# A helical minibinder against an archaeal OsmC family peroxiredoxin

The target is an OsmC family peroxiredoxin from a Candidatus Bathyarchaeota archaeon: MDGGNQFLAEKIFVYRSKVNWKKEKIGILVFEEKPEIVFTIPKEFGGEENFLTPEDLFLASINACVLTSFLYFSKIFQLKILSYTSTAEGTIKKVGEPYVFTEVNIKPIIEVETKEEKEKAVKVMETAKKHCVVSKSVEGKVNVIIQPTIRIRGE

The starting design is a minibinder of 84 residues: SAAAEFADFRETILMMLANILKQAKKAQAAGESAEVRAEIEQMLDMALGMIDDFAQEKGNTPSVRALRRTWEERRKEILDTLDQ

The two are predicted to dock like this:
């Protein structure tokens, strides 16, 4: 194996989704062997409030990706956590004609048992931020800001 | 600075190595080498990918190449241990 100038063998992963129009402004996302998702347009554009929107799904995908990346590196670093909760806020502004996401702010709250685990969790989160697939995919277009709070149980 | 950035990155990579080695030794002692082998290899390959990404983004300097060689050597050692 040639070192130095060789990258790892390329592995390609393909993800698929299908959308079916249901009626009016309602669509259904279908995924092979997974729960369906019913959605509509945002309320400010005439949709009903009790449905998810494409904007919710976009924001949720980034918020979820931070968790999954964090868990992956937690396994590598052998970090034990007691809980993980994260809220996310996405800002959409009119830039030219279309409204676009400009910023996504993600605020994980992570609880750990000890100060030693807290220090490890800081490193794990720093690593996860740099290697989140979804966040990297929007880099340069959307300002994704991740602001973790790491707490020791009992504070 | 570029030097501080590499030093931080190198520290992260070496911490990953230490933890992966610890996991491999624990599994071997428990007679679970075959069960964790694929996962351990995947973790080792993730870190190689991170080094390659760093080289592409920040420069494939002699220090980065040395880190990569060290990782490849440790990777072989760890997998050989799981395979014995």
């Amino acid at each position: 194996m040639d070192g130095g100038n060789q990258f790892l063998a390329e592995k390609i992963f393909v993800y698929r989704s299908k959308v079916n129009w249901k009626k009016e402004k309602i669509g259904i996302l279908v995924f092979e062997e997974k729960p369906e998702i019913v959605f509509t347009i945002p309320k400010e554009f005439g949709g009903e409030e009790n449905f998810l929107t494409p904007e919710d799904l976009f924001l949720a995908s980034i918020n979820a990706c931070v968790l999954t990346s964090f868990l992956y590196f937690s396994k590598i670093f052998q970090l034990k956590i007691l809980s993980y909760t994260s809220t996310a806020e996405g800002t959409i502004k009119k830039v030219g004609e279309p409204y676009v996401f400009t910023e996504v702010n993600i605020k994980p709250i992570i609880e750990v048992e000890t100060k030693e685990e807290k220090e490890k969790a800081v490193k794990v989160m720093e690593t996860a931020k740099k290697h989140c697939v979804v966040s990297k995919s929007v880099e340069g277009k959307v300002n994704v800001i991740i602001q973790p709070t790491i707490r020791i149980r009992g504070e | 600075s570029a030097a501080a950035e590499f030093a931080d990155f190198r520290e992260t990579i070496l911490m990953m190595l230490a933890n992966i080695l610890k996991q491999a030794k624990k599994a071997q002692a428990a007679g679970e080498s075959a069960e964790v082998r694929a996962e351990i290899e995947q973790m080792l390959d993730m870190a190689l990918g991170m080094i390659d990404d760093f080289a592409q983004e920040k420069g494939n300097t002699p220090s980065v190449r040395a880190l990569r060689r060290t990782w490849e050597e440790r990777r072989k050692e760890i997998l050989d241990t799981l395979d014995q």

The site on the target is mostly helical. Y72, F73, I76 and F77 offer aromatic and aliphatic surface, while K75, K120, K123, E126, T127 and H131 supply charged and polar groups, as do the loop residues Q6 and Q78. The starting design cannot be placed on the target with any certainty. All structures and effects here are computed, and none has been confirmed by experiment.

## The later turns of helix 1

With Q23Y introduced in the binder's first helix, predicted affinity for the target rises sharply. The binder now settles into a defined position, with its tyrosine against the target's K75 and Q78. A broad ring can cover the methylene groups of such long polar side chains while leaving its hydroxyl in water, which may explain the gain. This variant becomes the running best.

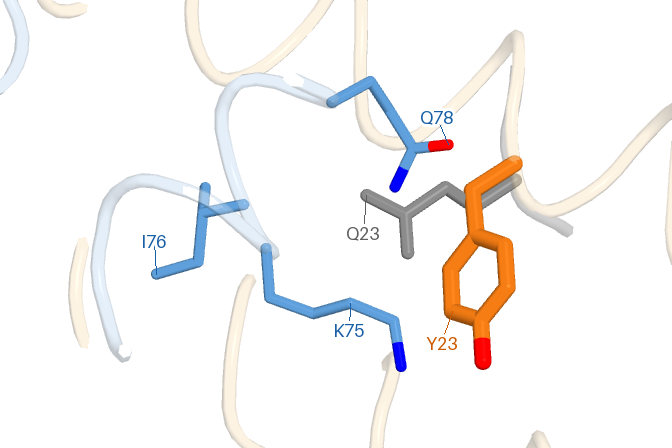
Q23Y beside the target's K75, I76 and Q78, with the old side chain in gray, the new one in orange and target residues in blue. Here and below, any dashes link polar atoms that lie close in one sampled model; the discussion ignores those that don't recur across predictions.

## The contact faces of helices 1 and 2

Against the running best, the M43K+M50L variant loses heavily on predicted affinity. In helix 2, the binder's M43 lies against the target's K75 and I76, and its M50 against T127 and H131. After the change, no reliable docking remains. Lysine would bring positive charge close to the target's K75, and leucine has less reach than methionine, but either could be responsible. Both methionines stay.

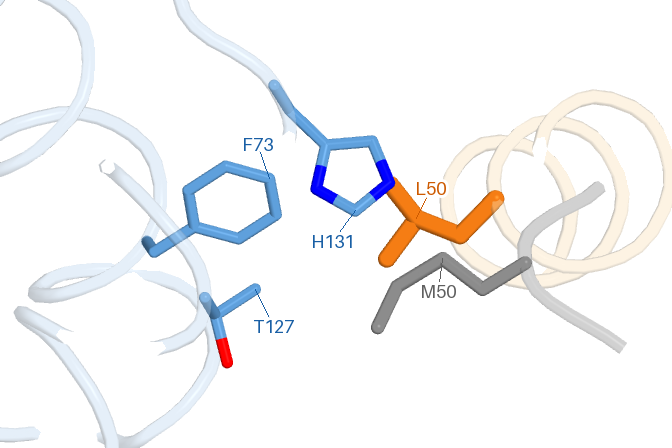
M50L with the target's F73, T127 and H131.

Next is M46F, whose modelled binding is weaker than that of the running best. The binder's M46, in helix 2, rests on the target's Y72 and F73. Phenylalanine keeps those neighbors and also reaches H131, so the contacts alone do not account for the loss. A rigid ring may fit less comfortably here than a flexible chain, and the substitution is dropped.

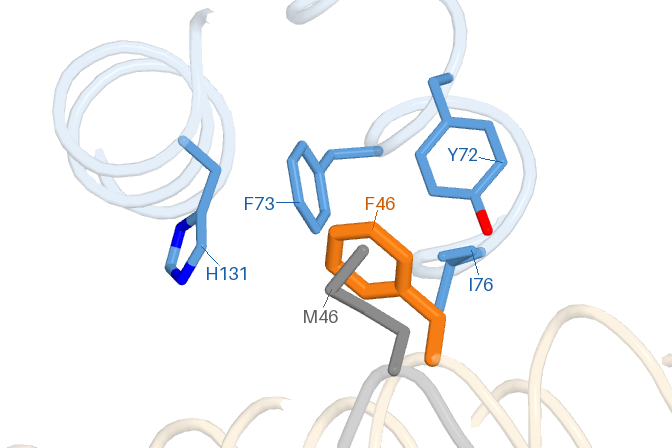
M46F among the target's Y72, F73, I76 and H131.

Under D8A, the interface is expected to become much weaker. The binder's D8, early in helix 1, forms a salt bridge with the target's K123, though it also sits near the like-charged E126. With alanine there, the binder's placement becomes uncertain. The salt bridge seems to be worth considerably more than the repulsion costs, so D8 is retained.

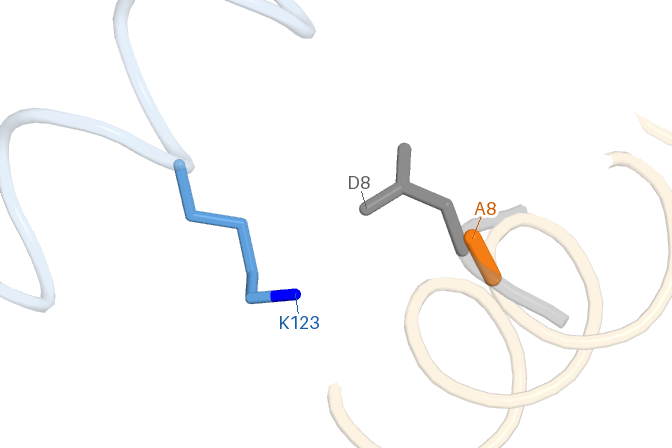
D8A with the target's K123.

With M46L, computed affinity falls steeply. Where the binder's methionine lies on the target's Y72 and F73, leucine leaves no dependable arrangement of the two proteins. Both side chains are hydrophobic, so shape is the likelier problem: leucine branches at the gamma carbon, as phenylalanine does, and this spot may need a slimmer stem. The running best is unchanged.

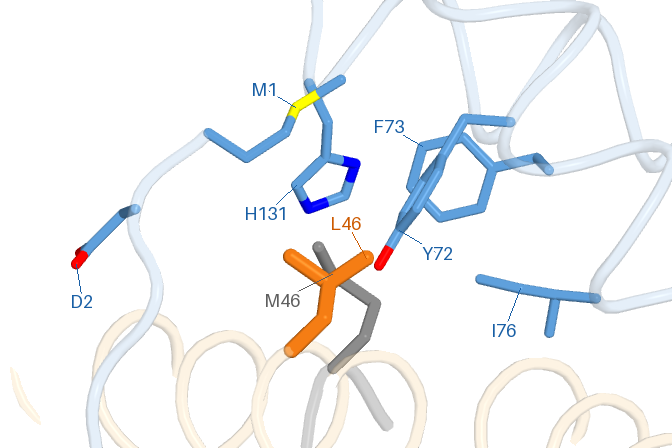
M46L with the target's M1, D2, Y72, F73, I76 and H131.

The M15F variant loses to the running best on predicted affinity by a wide margin. In helix 1, the binder's M15 contacts the target's F77 and K123, and with phenylalanine the complex is no longer well defined. An aromatic neighbor does not guarantee room for another ring, and this one is probably too bulky or stiff for the space. M15 stays.

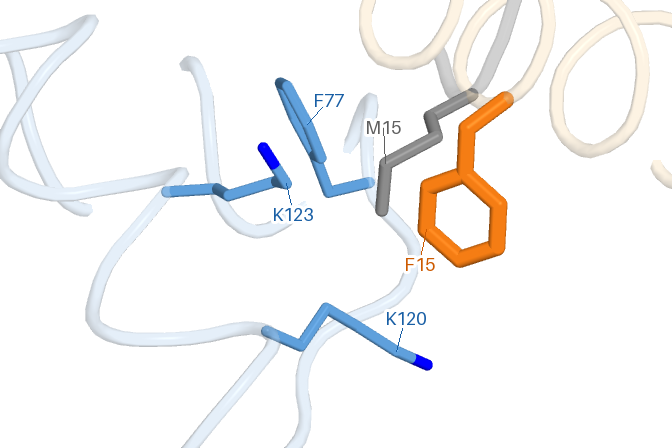
M15F beside the target's F77, K120 and K123.

For M46Q+S63D, modelled binding is stronger than that of the running best. The binder's Q46 preserves methionine's contacts with the target's Y72 and F73, extends to I76 and hydrogen-bonds to Y72. Glutamine has a slender stem like methionine's but ends in an amide, a plausible match for a hydrophobic patch bearing a hydroxyl. Position 63, in the binder's helix 3, makes no lasting target contact as serine or aspartate. Q46 is thus the more obvious explanation, although the two are not tested apart. Both are carried forward in the new running best.

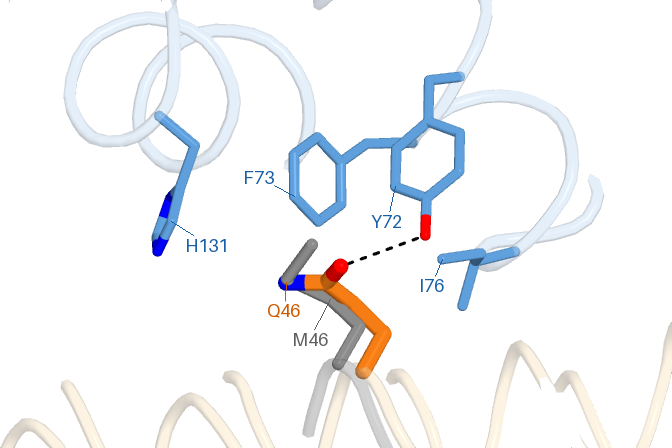
M46Q among the target's Y72, F73, I76 and H131.

Under M50F, the predicted interface becomes far weaker. The binder's M50 now lies against the target's F73 and H131, and phenylalanine leaves the binder without a trustworthy position. Methionine can bend to follow the surfaces of those rings, which a rigid aromatic group presumably cannot. M50 is kept.

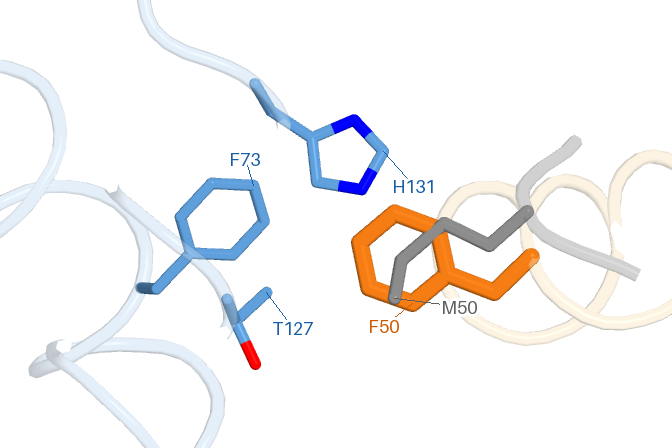
M50F with the target's F73, T127 and H131.

## The rim and the outer surface

With Q56K, predicted affinity holds about steady. This position in the binder's helix 2 has no persistent contact with the target as either glutamine or lysine, so the added charge has no evident partner there. The running best keeps Q56.

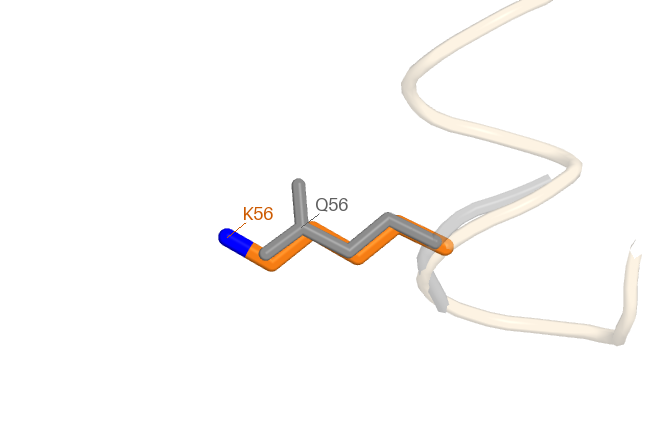
Q56K, with no target residue near enough to be drawn.

Against the running best, the N19G+A55E variant wins on computed affinity. In helix 1, the binder's N19 touches the target's F77 and Q78 and hydrogen-bonds to K120. Glycine gives up that bond and only grazes I76, F77 and Q78, but other contacts appear: the binder's M15 meets the target's K120, its K22 meets Q78, and its E39 meets K75. Glycine usually costs a helix some stability, yet removing the side chain may let these surfaces seat more closely. Position 55, in the binder's helix 2, stays clear of the target, though an indirect effect of the glutamate cannot be excluded. The pair is adopted into the running best.

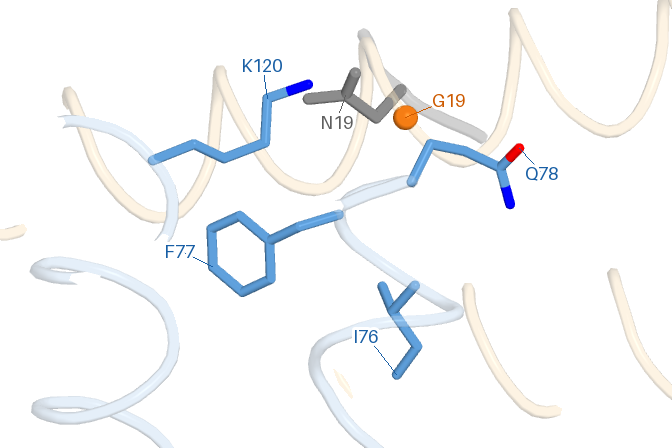
N19G with the target's I76, F77, Q78 and K120.

The Y23R+R75Q variant is predicted to bind more weakly than the running best. The binder's Y23 covers the target's K75 and Q78, whereas arginine loses that packing and sets a positive charge near K75. The binder's K26 also loses its hydrogen bond to the target's Q78, and relief of an unfavorable pairing between binder K22 and target K120 apparently does not compensate. The binder's own position 75, in helix 3, has no regular target contact either way, so suspicion falls mainly on R23. Neither substitution is kept.

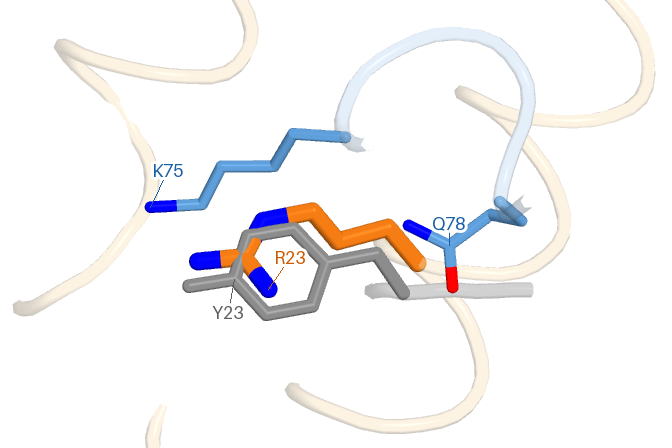
Y23R beside the target's K75 and Q78.

## Around the target's hydrophobic patch

Under M15Q+Q46L, the modelled interface becomes weaker. The binder's Q15 still touches the target's F77 but lacks methionine's contacts with K120 and K123. Its L46 stays on Y72 and F73 but loses I76 and the hydrogen bond to Y72. The binder's E11 also gives up its packing and salt bridge with the target's K123, and E39 its packing against K75. The result agrees with leucine's earlier showing at 46, though the cost cannot be divided between the substitutions, and both are discarded.

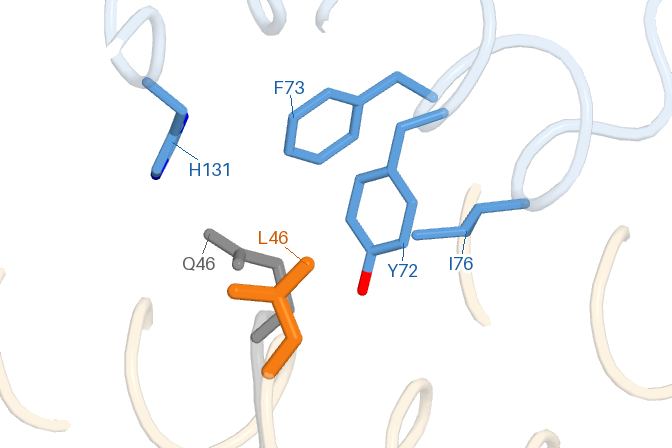
Q46L among the target's Y72, F73, I76 and H131.

With I20S+E41V, predicted affinity falls. The binder's I20, in helix 1, sits against the target's I76, which serine scarcely reaches. In helix 2, the binder's E41 makes no consistent target contact, and valine merely brushes the target's M1. The binder's E39 and M43 both stop packing against the target's K75. Losing the isoleucine pairing may loosen this region, although valine, a poor helix former, could contribute. The running best stands.

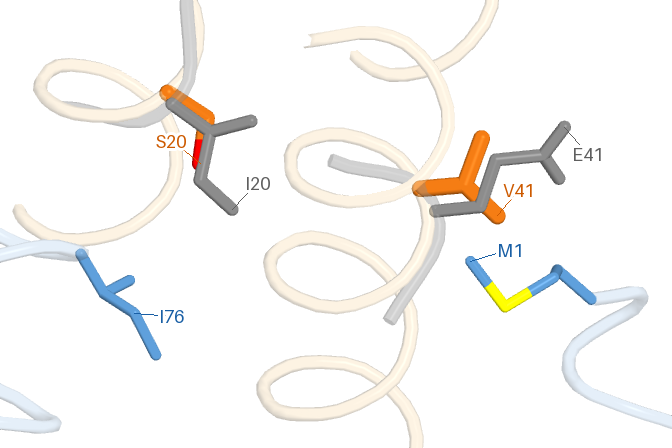
I20S and E41V with the target's M1 and I76.

Against the running best, the E11Y+M50Q variant loses on computed affinity. In helix 1, the binder's Y11 still lies along the target's K123 but cannot form the glutamate's salt bridge. Its Q50 touches the target's H131, as methionine does, yet one turn away the binder's Q46 loses its hydrogen bond to Y72 and its contact with I76. The missing charge, a disturbance in helix 2, or both could be at fault. E11 and M50 remain.

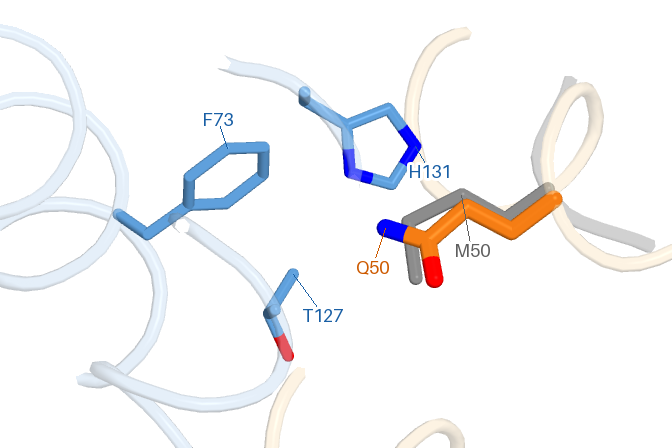
M50Q with the target's F73, T127 and H131.

For M15L, modelled binding is about on par with that of the running best. The binder's leucine keeps the contacts with the target's F77 and K123 and lets go of K120. A medium-sized aliphatic side chain appears sufficient here, and the K120 contact looks dispensable. With no clear gain, M15 is retained.

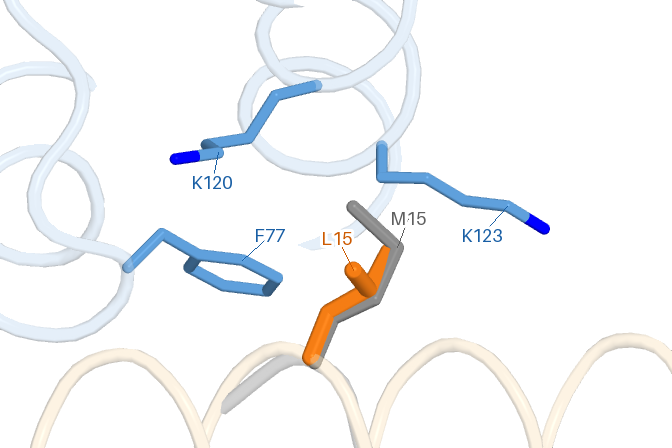
M15L beside the target's F77, K120 and K123.

Under M15W, the interface is expected to become weaker. The binder's tryptophan touches the target's F77, K120 and K123, as methionine does, and reaches E119 as well, so lost contacts are not the explanation. Together with the phenylalanine result, this suggests that a rigid ring fits position 15 poorly however much surface it covers. The substitution is not kept.

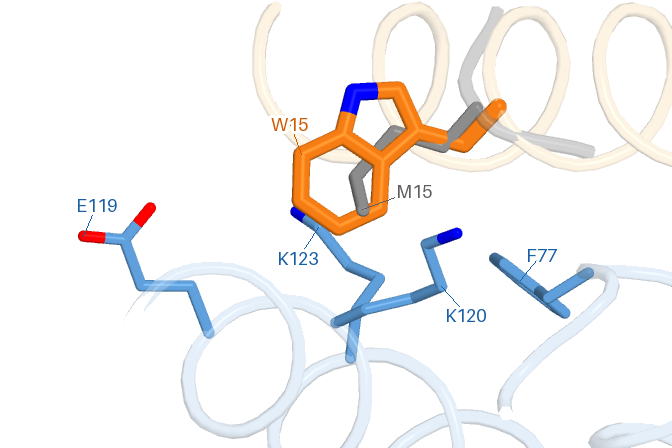
M15W with the target's F77, E119, K120 and K123.

## The complex as a whole

The best design overall carries N19G+Q23Y+M46Q+A55E+S63D: SAAAEFADFRETILMMLAGILKYAKKAQAAGESAEVRAEIEQMLDQALGMIDDFEQEKGNTPDVRALRRTWEERRKEILDTLDQ

It has a well-defined modelled interface, built from helices 1 and 2, and is predicted to bind far more strongly than the starting design.

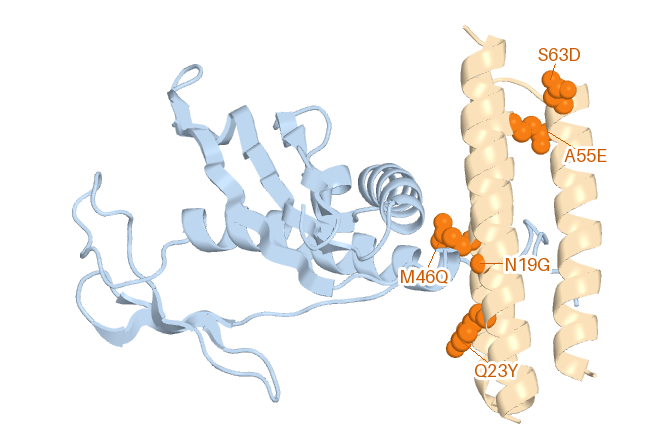
The whole final complex, with the target in pale blue, the binder in pale orange and side chains that differ from the start as orange spheres.

The predictions favor a binder that covers the target's F73, I76 and F77 with aliphatic side chains: methionine or leucine at 15, methionine at 16 and 43, and isoleucine at 20, though 16 is never varied and 20 and 43 change only in pairs. In helix 2, they favor unbranched chains, with glutamine at 46 hydrogen-bonding to the target's Y72 and methionine at 50 against H131.

At the rim, the clearest predicted gain comes from the binder's Y23 lying over the target's K75 and Q78, with K22 and K26 also meeting Q78. The binder's acidic residues pair with target lysines, D8 and E11 with K123 and E39 with K75. Glycine at 19 may help the helix seat closely, although it arrives together with E55, which, like D63, has no demonstrated role of its own.

The predictions argue against aromatic rings at binder positions 15, 46 and 50, leucine at 46, and removing the charge at 8. On the less certain evidence of paired substitutions, they also discourage positive charge facing the target's K75, a small polar residue at 20 and loss of the acid at 11.